Biochemist: What stands out at this site is a loop arginine, right after a leucine and a proline. The target is a NirD/YgiW/YdeI family stress tolerance protein from Alphaproteobacteria, possibly just one domain: MTRLALFAAVSVLATSALAYELTTVDQLQPYEQAALKGTVERVTDDDTFVFRDSTGTIRVYIGPHRMPVSVGEVITVKGQLDDDLPREIYADQLVLPDGQVVEVGGPYE

The starting nanobody, numbered sequentially rather than by an antibody scheme, is: QVQLVESGGGLVQAGGSLRLSCAASGSISSAHEMGWYRQAPGKQRDFLAVIESNGYTHYADSVKGRFTISRDNAKNTAYLQMNSLKVEDTAVYYCAASLDLYSKSAYWGQGTQVTVSS

This is the structural model for those sequences.
Amino acid sequence: MTRLALFAAVSVLATSALAYELTTVDQLQPYEQAALKGTVERVTDDDTFVFRDSTGTIRVYIGPHRMPVSVGEVITVKGQLDDDLPREIYADQLVLPDGQVVEVGGPYE
Amino acid sequence: QVQLVESGGGLVQAGGSLRLSCAASGSISSAHEMGWYRQAPGKQRDFLAVIESNGYTHYADSVKGRFTISRDNAKNTAYLQMNSLKVEDTAVYYCAASLDLYSKSAYWGQGTQVTVSS
């Protein structure tokens, strides 16, 4: 007769908190969560803009959302870099100059 | 019409160095981005490095400190200096270029084999 000790299994649920490490365009790594502060340089499509910081430029894809930024704004982009060319960040959040957080992209894609 | 031609691949012993070149030709004044990728058999293609026309660079963590990308804008040529090579660096190395910030596609070279022997 095998005795089973009942241990409460602590299911490690995947944390829903996204840990965005602040970085720069030149330090981005594919598929890692990242936050970048810089300037909107150009809007190139209804779902895409060019972002610049002191280390480089990168396209930011926001998915099927209204473009919430304008050229010249200083923002924070939160998302993940793809590993293809042309290089793009798939953004999850944008932090606007007034501190407003705008949800973009995400799993709805 | 842009054509990318890689050169400089070959066989090298572990710990050694190679310098790859990628010359872009055709209807191009200056590519916005030029980059290097590699693919080993049975693996996904890996990003290695990219350089913008203004000299800004970006490296994959796996090669930082060992690989250096550079470019000569007058020749539309990018270079990849690979030092301290390891057997794990064995792959086909590809050059890629995007022309400007509006382009949705990239041009790719045919690749050059790098083989690192122990």

Structural biologist: That is target Arg87, which forms salt bridges with binder Glu33 and Glu52. All structures and binding effects here are computed predictions, not experimental findings. Each round makes swaps in the template, the best binder so far, and is judged against it.

Biochemist: Round one is Y56F and H58E in CDR2, with L101I and Y102F in CDR3.

Structural biologist: Binder Tyr56 rests on target Thr55 and Gly56, and His58 hydrogen-bonds to target Leu28 and Arg87. Leu101 touches target Val50 and Arg59, while Tyr102 hydrogen-bonds to target Arg42. The variant is a poorer predicted binder. Its placement is uncertain, and no single swap can be blamed.

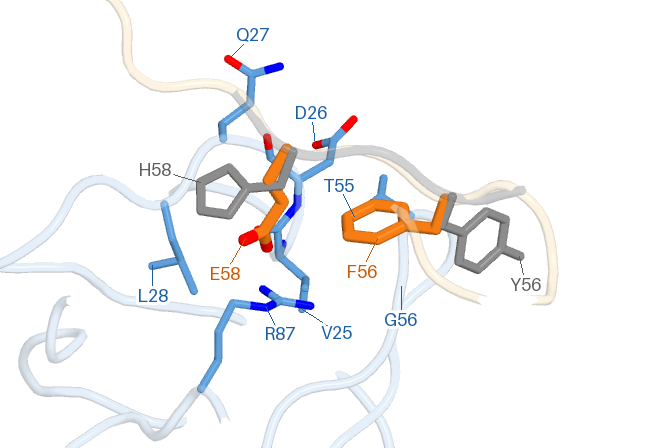
H58E and Y56F overlaid on the template's pose near target Asp26, Thr55 and Arg87, with old side chains gray, new ones orange and target residues blue. The close-ups each come from a single predicted structure, whose polar contacts are dashed; only those that persist from model to model count as bonds in the text.

Biochemist: What about Y102I alone?

Structural biologist: Besides bonding to target Arg42, the tyrosine lies against target Thr44. Isoleucine gives a better predicted binder and becomes the template. Its backbone bonds to target Arg59, which binder Leu101 and Lys104 now lean on, although Lys104 loses its salt bridge to target Asp45. The smaller side chain may let CDR3 settle against that strand.

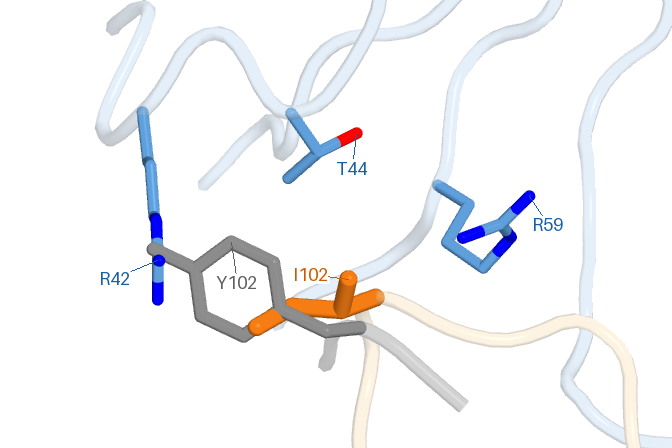
Y102I with target Arg42, Thr44 and Arg59.

Biochemist: Then E33M in CDR1, with H58R?

Structural biologist: Binder Glu33 and His58 both bond to target Arg87. This is a far poorer predicted binder, with no reliable docking. Removing an acid and adding a positive charge beside that arginine could each hurt.

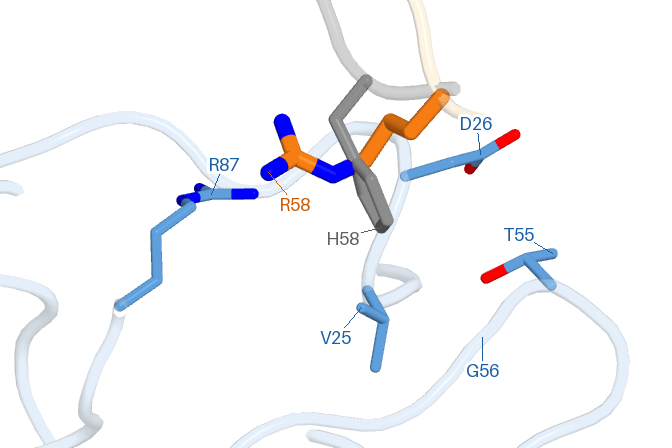
H58R with target Asp26 and Arg87.

Biochemist: A96S and S105L, both in CDR3?

Structural biologist: Binder Ala96 grazes target Leu85, and Ser105 grazes target Pro86. The pair makes a much poorer predicted binder that cannot be placed with confidence. Such light contacts don't explain the drop.

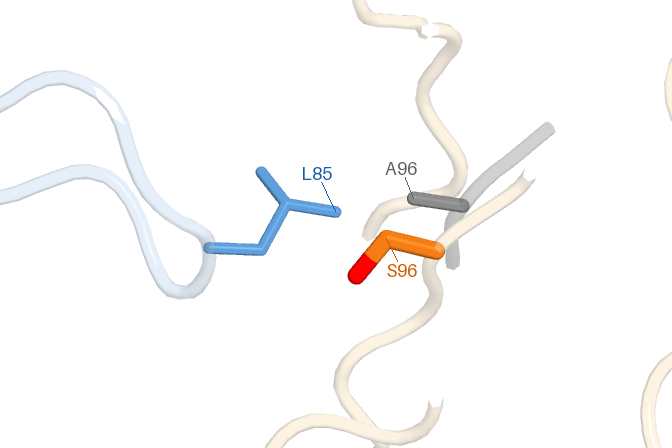
A96S with target Leu85.

Biochemist: L101Y by itself?

Structural biologist: The leucine lies on target Val50 and Arg59, bonding to the latter through its backbone. Predicted binding is about the same, so the template stays. Tyrosine keeps the Val50 contact and backbone bond and adds a hydrogen bond to target Thr57, but binder Ile102 loses its backbone bond. Gains and losses seem to cancel.

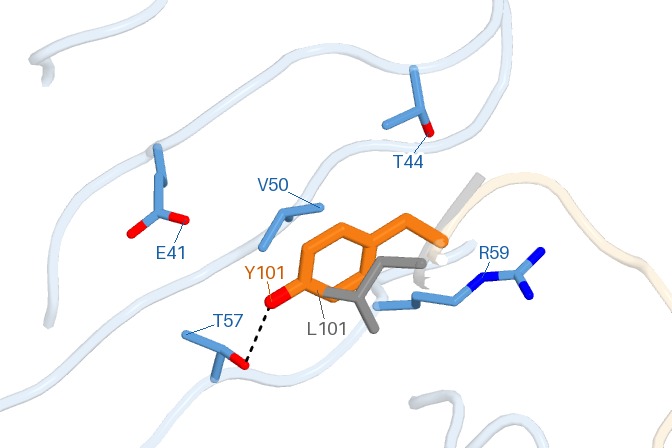
L101Y with target Val50, Thr57 and Arg59.

Biochemist: Y59H in CDR2, with S98F in CDR3?

Structural biologist: Binder Tyr59 bonds through its backbone to target Gln29, and Ser98 sits against target Pro86. The result is a far poorer predicted binder, without a dependable pose. Phenylalanine may crowd the proline, though it isn't tested alone.

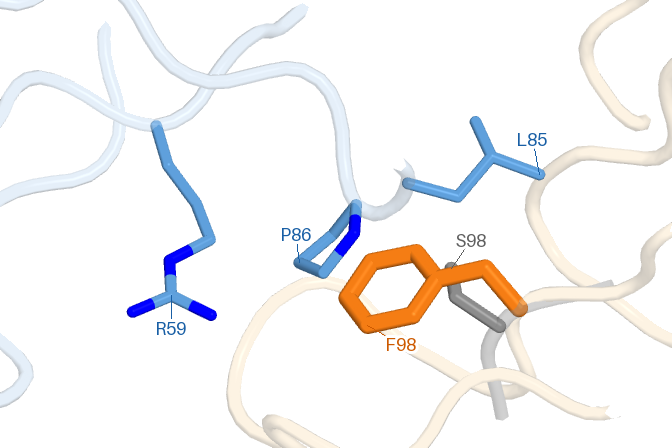
S98F with target Leu85 and Pro86.

Biochemist: Y59T with L101R?

Structural biologist: These binder positions make backbone bonds to target Gln29 and Arg59, respectively. Again the variant is a much poorer predicted binder, its position unresolved. An arginine beside target Arg59 could be repelled.

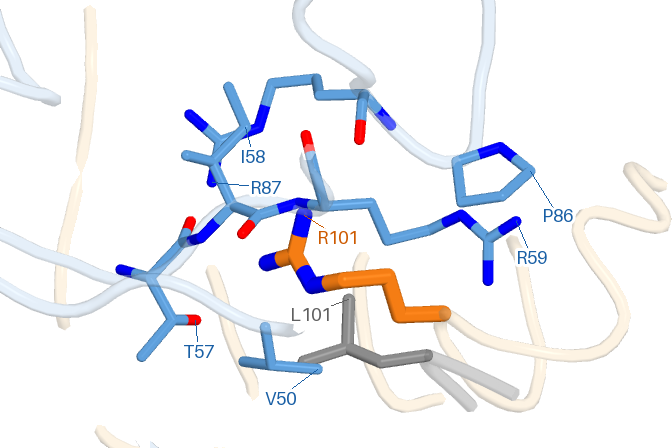
L101R overlaid on the template's pose near target Val50, Arg59 and Arg87.

Biochemist: Next, V50P, T57V and Y59E in CDR2, plus I102Y.

Structural biologist: Binder Val50 touches target Arg87, and binder Thr57 brushes target Asp26. Tyr59 and Ile102 make the backbone bonds already described. Together the swaps give a far poorer predicted binder with no clear docking. They undo the favorable isoleucine, and proline may also distort the binder's strand.

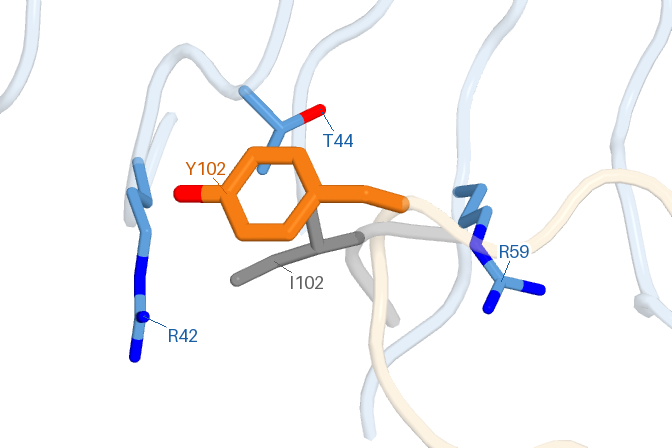
I102Y with target Arg42, Thr44 and Arg59.

Biochemist: L101A and S103T?

Structural biologist: Binder Leu101 covers target Val50, while Ser103 only skims target Arg59 and Pro86. This too is a much poorer predicted binder, and the pose is unreliable. Alanine may leave that valine uncovered, but threonine could share the blame.

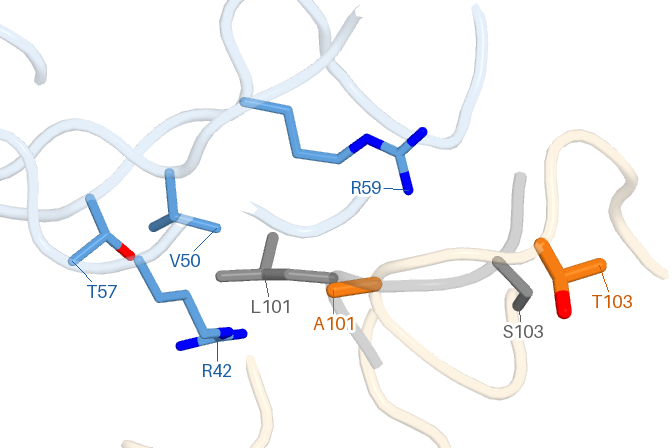
L101A and S103T with target Val50, Thr57 and Arg59.

Biochemist: K104Y alone?

Structural biologist: The lysine lies against target Arg59, positive beside positive. Tyrosine makes a far poorer predicted binder, with no trustworthy placement. Removing the repulsion is evidently not enough, and the ring may fit badly.

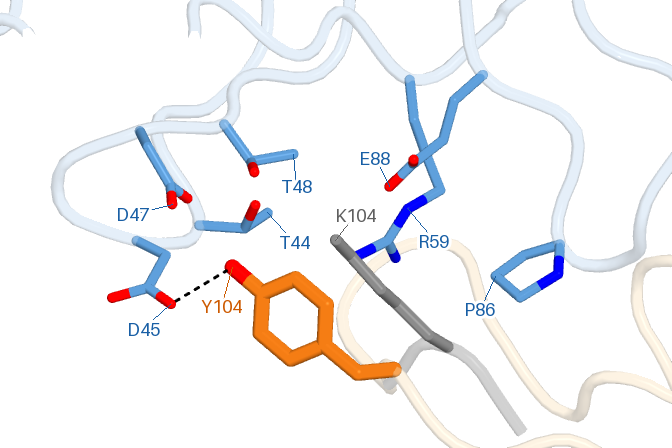
K104Y with target Asp45, Arg59 and Glu88.

Biochemist: T57K, A96L, S98L and K104Q?

Structural biologist: In that order, the old residues brush target Asp26, graze Leu85, touch Pro86 and lean on Arg59. The combination is a much poorer predicted binder that finds no convincing pose. The leucines might crowd the target's Leu85 loop.

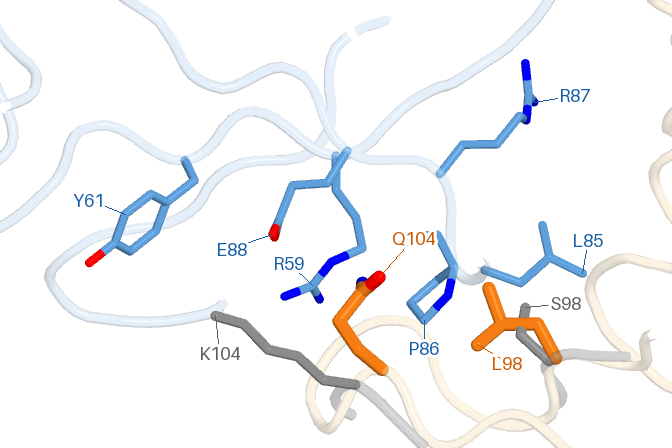
K104Q and S98L overlaid on the template's pose near target Arg59, Leu85 and Pro86.

Biochemist: H58E with K104D?

Structural biologist: Binder His58 touches target Asp26 and bonds to Arg87, and Lys104 neighbors target Arg59. These acids yield a far poorer predicted binder, with uncertain docking. Glutamate may be repelled by target Asp26, though the swaps can't be separated here.

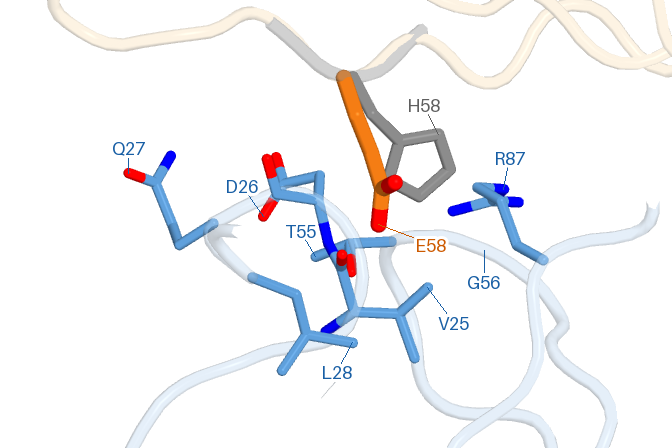
H58E overlaid on the template's pose near target Asp26 and Arg87.

Biochemist: H58A with Y59N?

Structural biologist: The histidine has those same contacts, and the tyrosine's backbone bonds to target Gln29. This is a better predicted binder, and both swaps enter the template. Ala58 still touches target Asp26 but loses the Arg87 bond, Asn59 keeps the backbone bond, and framework Tyr37 gains contact with target Asp83. Smaller side chains may ease the fit.

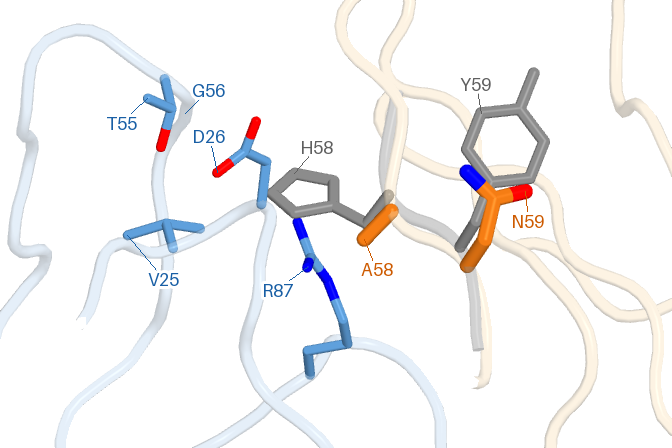
H58A and Y59N with target Val25, Asp26 and Arg87.

Biochemist: V50Y, with A97S, L101F and I102V in CDR3?

Structural biologist: Binder Val50 meets target Arg87, Ala97 skims target Leu85, and Leu101 and Ile102 hold target Arg59. We get a far poorer predicted binder, not reliably placed. Since a ring is tolerated at binder position 101, crowding at position 50 is one possibility.

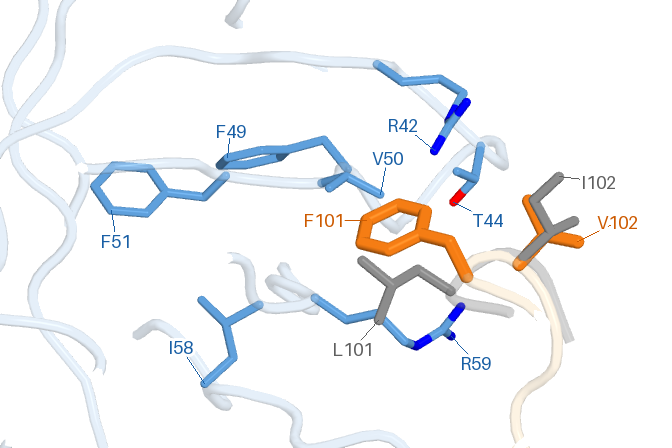
L101F and I102V overlaid on the template's pose near target Arg42, Val50 and Arg59.

Biochemist: D100L, a lone CDR3 swap?

Structural biologist: The aspartate hardly reaches target Pro86. Leucine nevertheless makes a much poorer predicted binder, without a credible pose. The contacts don't explain it; perhaps the aspartate shapes the loop.

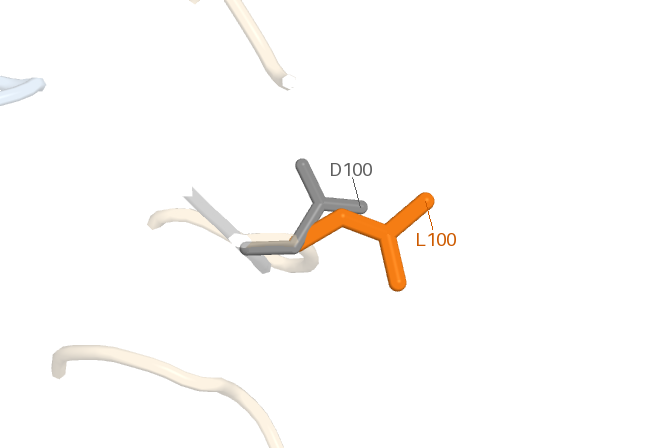
D100L, with no target residue close enough to draw.

Biochemist: And A96M?

Structural biologist: The alanine now sits against target Leu85. With methionine, the design is a far poorer predicted binder and its docking is doubtful. Serine and leucine here also accompany losses, suggesting a snug spot suited to a methyl group.

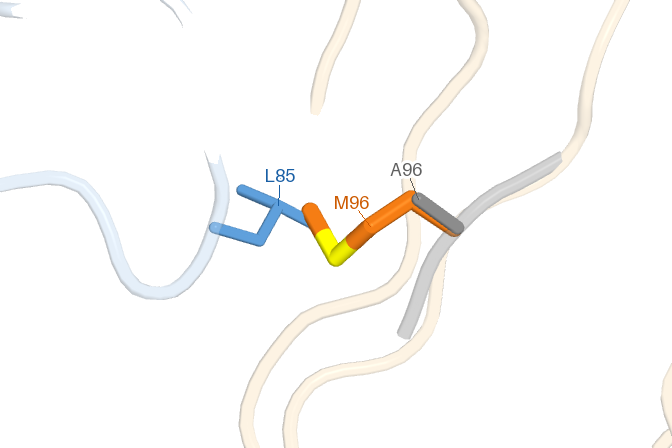
A96M overlaid on the template's pose near target Leu85.

Biochemist: G35Q in CDR1, with A58S, S98Y and S103G?

Structural biologist: Binder Gly35 grazes target Leu85, Ala58 touches target Asp26, and both serines lie by target Pro86. The set is a much poorer predicted binder with no settled placement. Added bulk near the Leu85 loop is again a suspect.

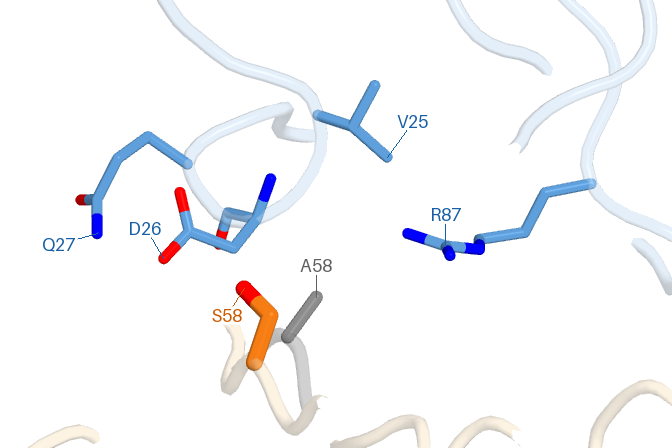
A58S overlaid on the template's pose near target Asp26 and Arg87.

Biochemist: A58N, with S103E, K104D and S105T in CDR3?

Structural biologist: Binder Ala58 touches target Asp26, Lys104 leans on target Arg59, and the serines skim target Pro86. This variant is a better predicted binder and takes over as template. Asn58 hydrogen-bonds to the backbone of target Val25 and Leu28, while the other new residues make only glancing contact. The acids may suit nearby target Arg59, but no swap earns sole credit. K104D's presence here does point toward H58E as the problem in their earlier pairing.

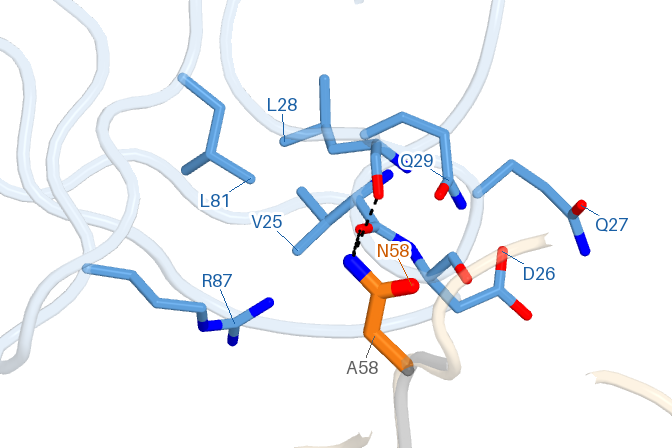
A58N with target Val25, Asp26 and Leu28.

Biochemist: N54L in CDR2, with S98A?

Structural biologist: Binder Asn54 just reaches target Arg52, and Ser98 rests on target Pro86. The pair gives a better predicted binder and is kept. Leu54 has no lasting target contact, whereas Ala98 touches both target Leu85 and Pro86. Binder Glu33 also gains target Pro86, and Leu101 gains target Thr57. A small nonpolar group plausibly suits that greasy loop, though the swaps aren't separated.

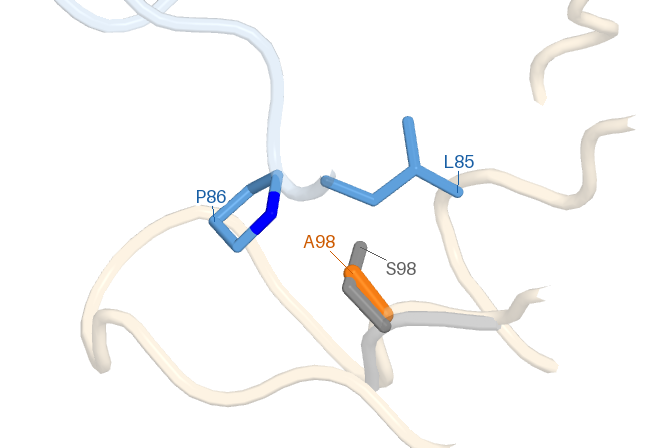
S98A with target Leu85 and Pro86.

Biochemist: Which design is best overall?

Structural biologist: That one, a far better predicted binder than the start, with a confidently modelled interface. It carries N54L, H58N, Y59N, S98A, Y102I, S103E, K104D and S105T: QVQLVESGGGLVQAGGSLRLSCAASGSISSAHEMGWYRQAPGKQRDFLAVIESLGYTNNADSVKGRFTISRDNAKNTAYLQMNSLKVEDTAVYYCAAALDLIEDTAYWGQGTQVTVSS

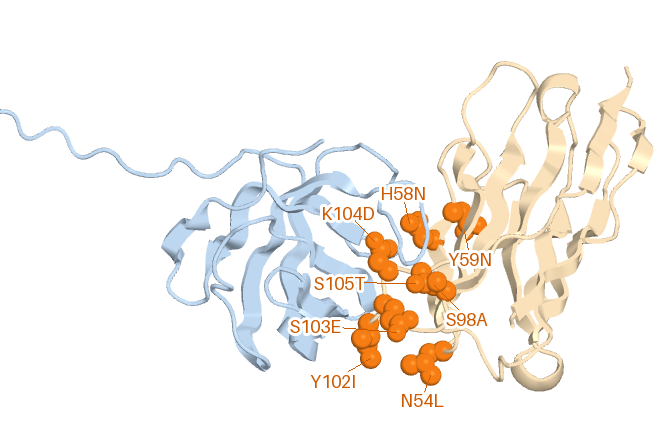
The final complex, with the target pale blue, the binder pale orange and side chains that differ from the start as orange spheres.

Biochemist: So what does this target want from a binder?

Structural biologist: The predictions favor keeping binder Glu33 and Glu52 as acidic partners for target Arg87, and small nonpolar alanines at binder positions 96, 98 and 106 against target Leu85, flanked by framework Tyr37. Along the target's Arg59 strand, they favor backbone hydrogen bonds from CDR3, with leucine or tyrosine at 101 covering target Val50 and isoleucine at 102. At the target's Asp26 to Pro30 loop, they favor compact, neutral asparagines at binder 58 and 59, alongside framework Phe47 and Asp61.

They disfavor methionine at binder 96, leucine at 100 and tyrosine at 104, each tested alone. More tentatively, because these come only in combinations, avoid charge at binder 58, arginine at 101 and bulk at 98.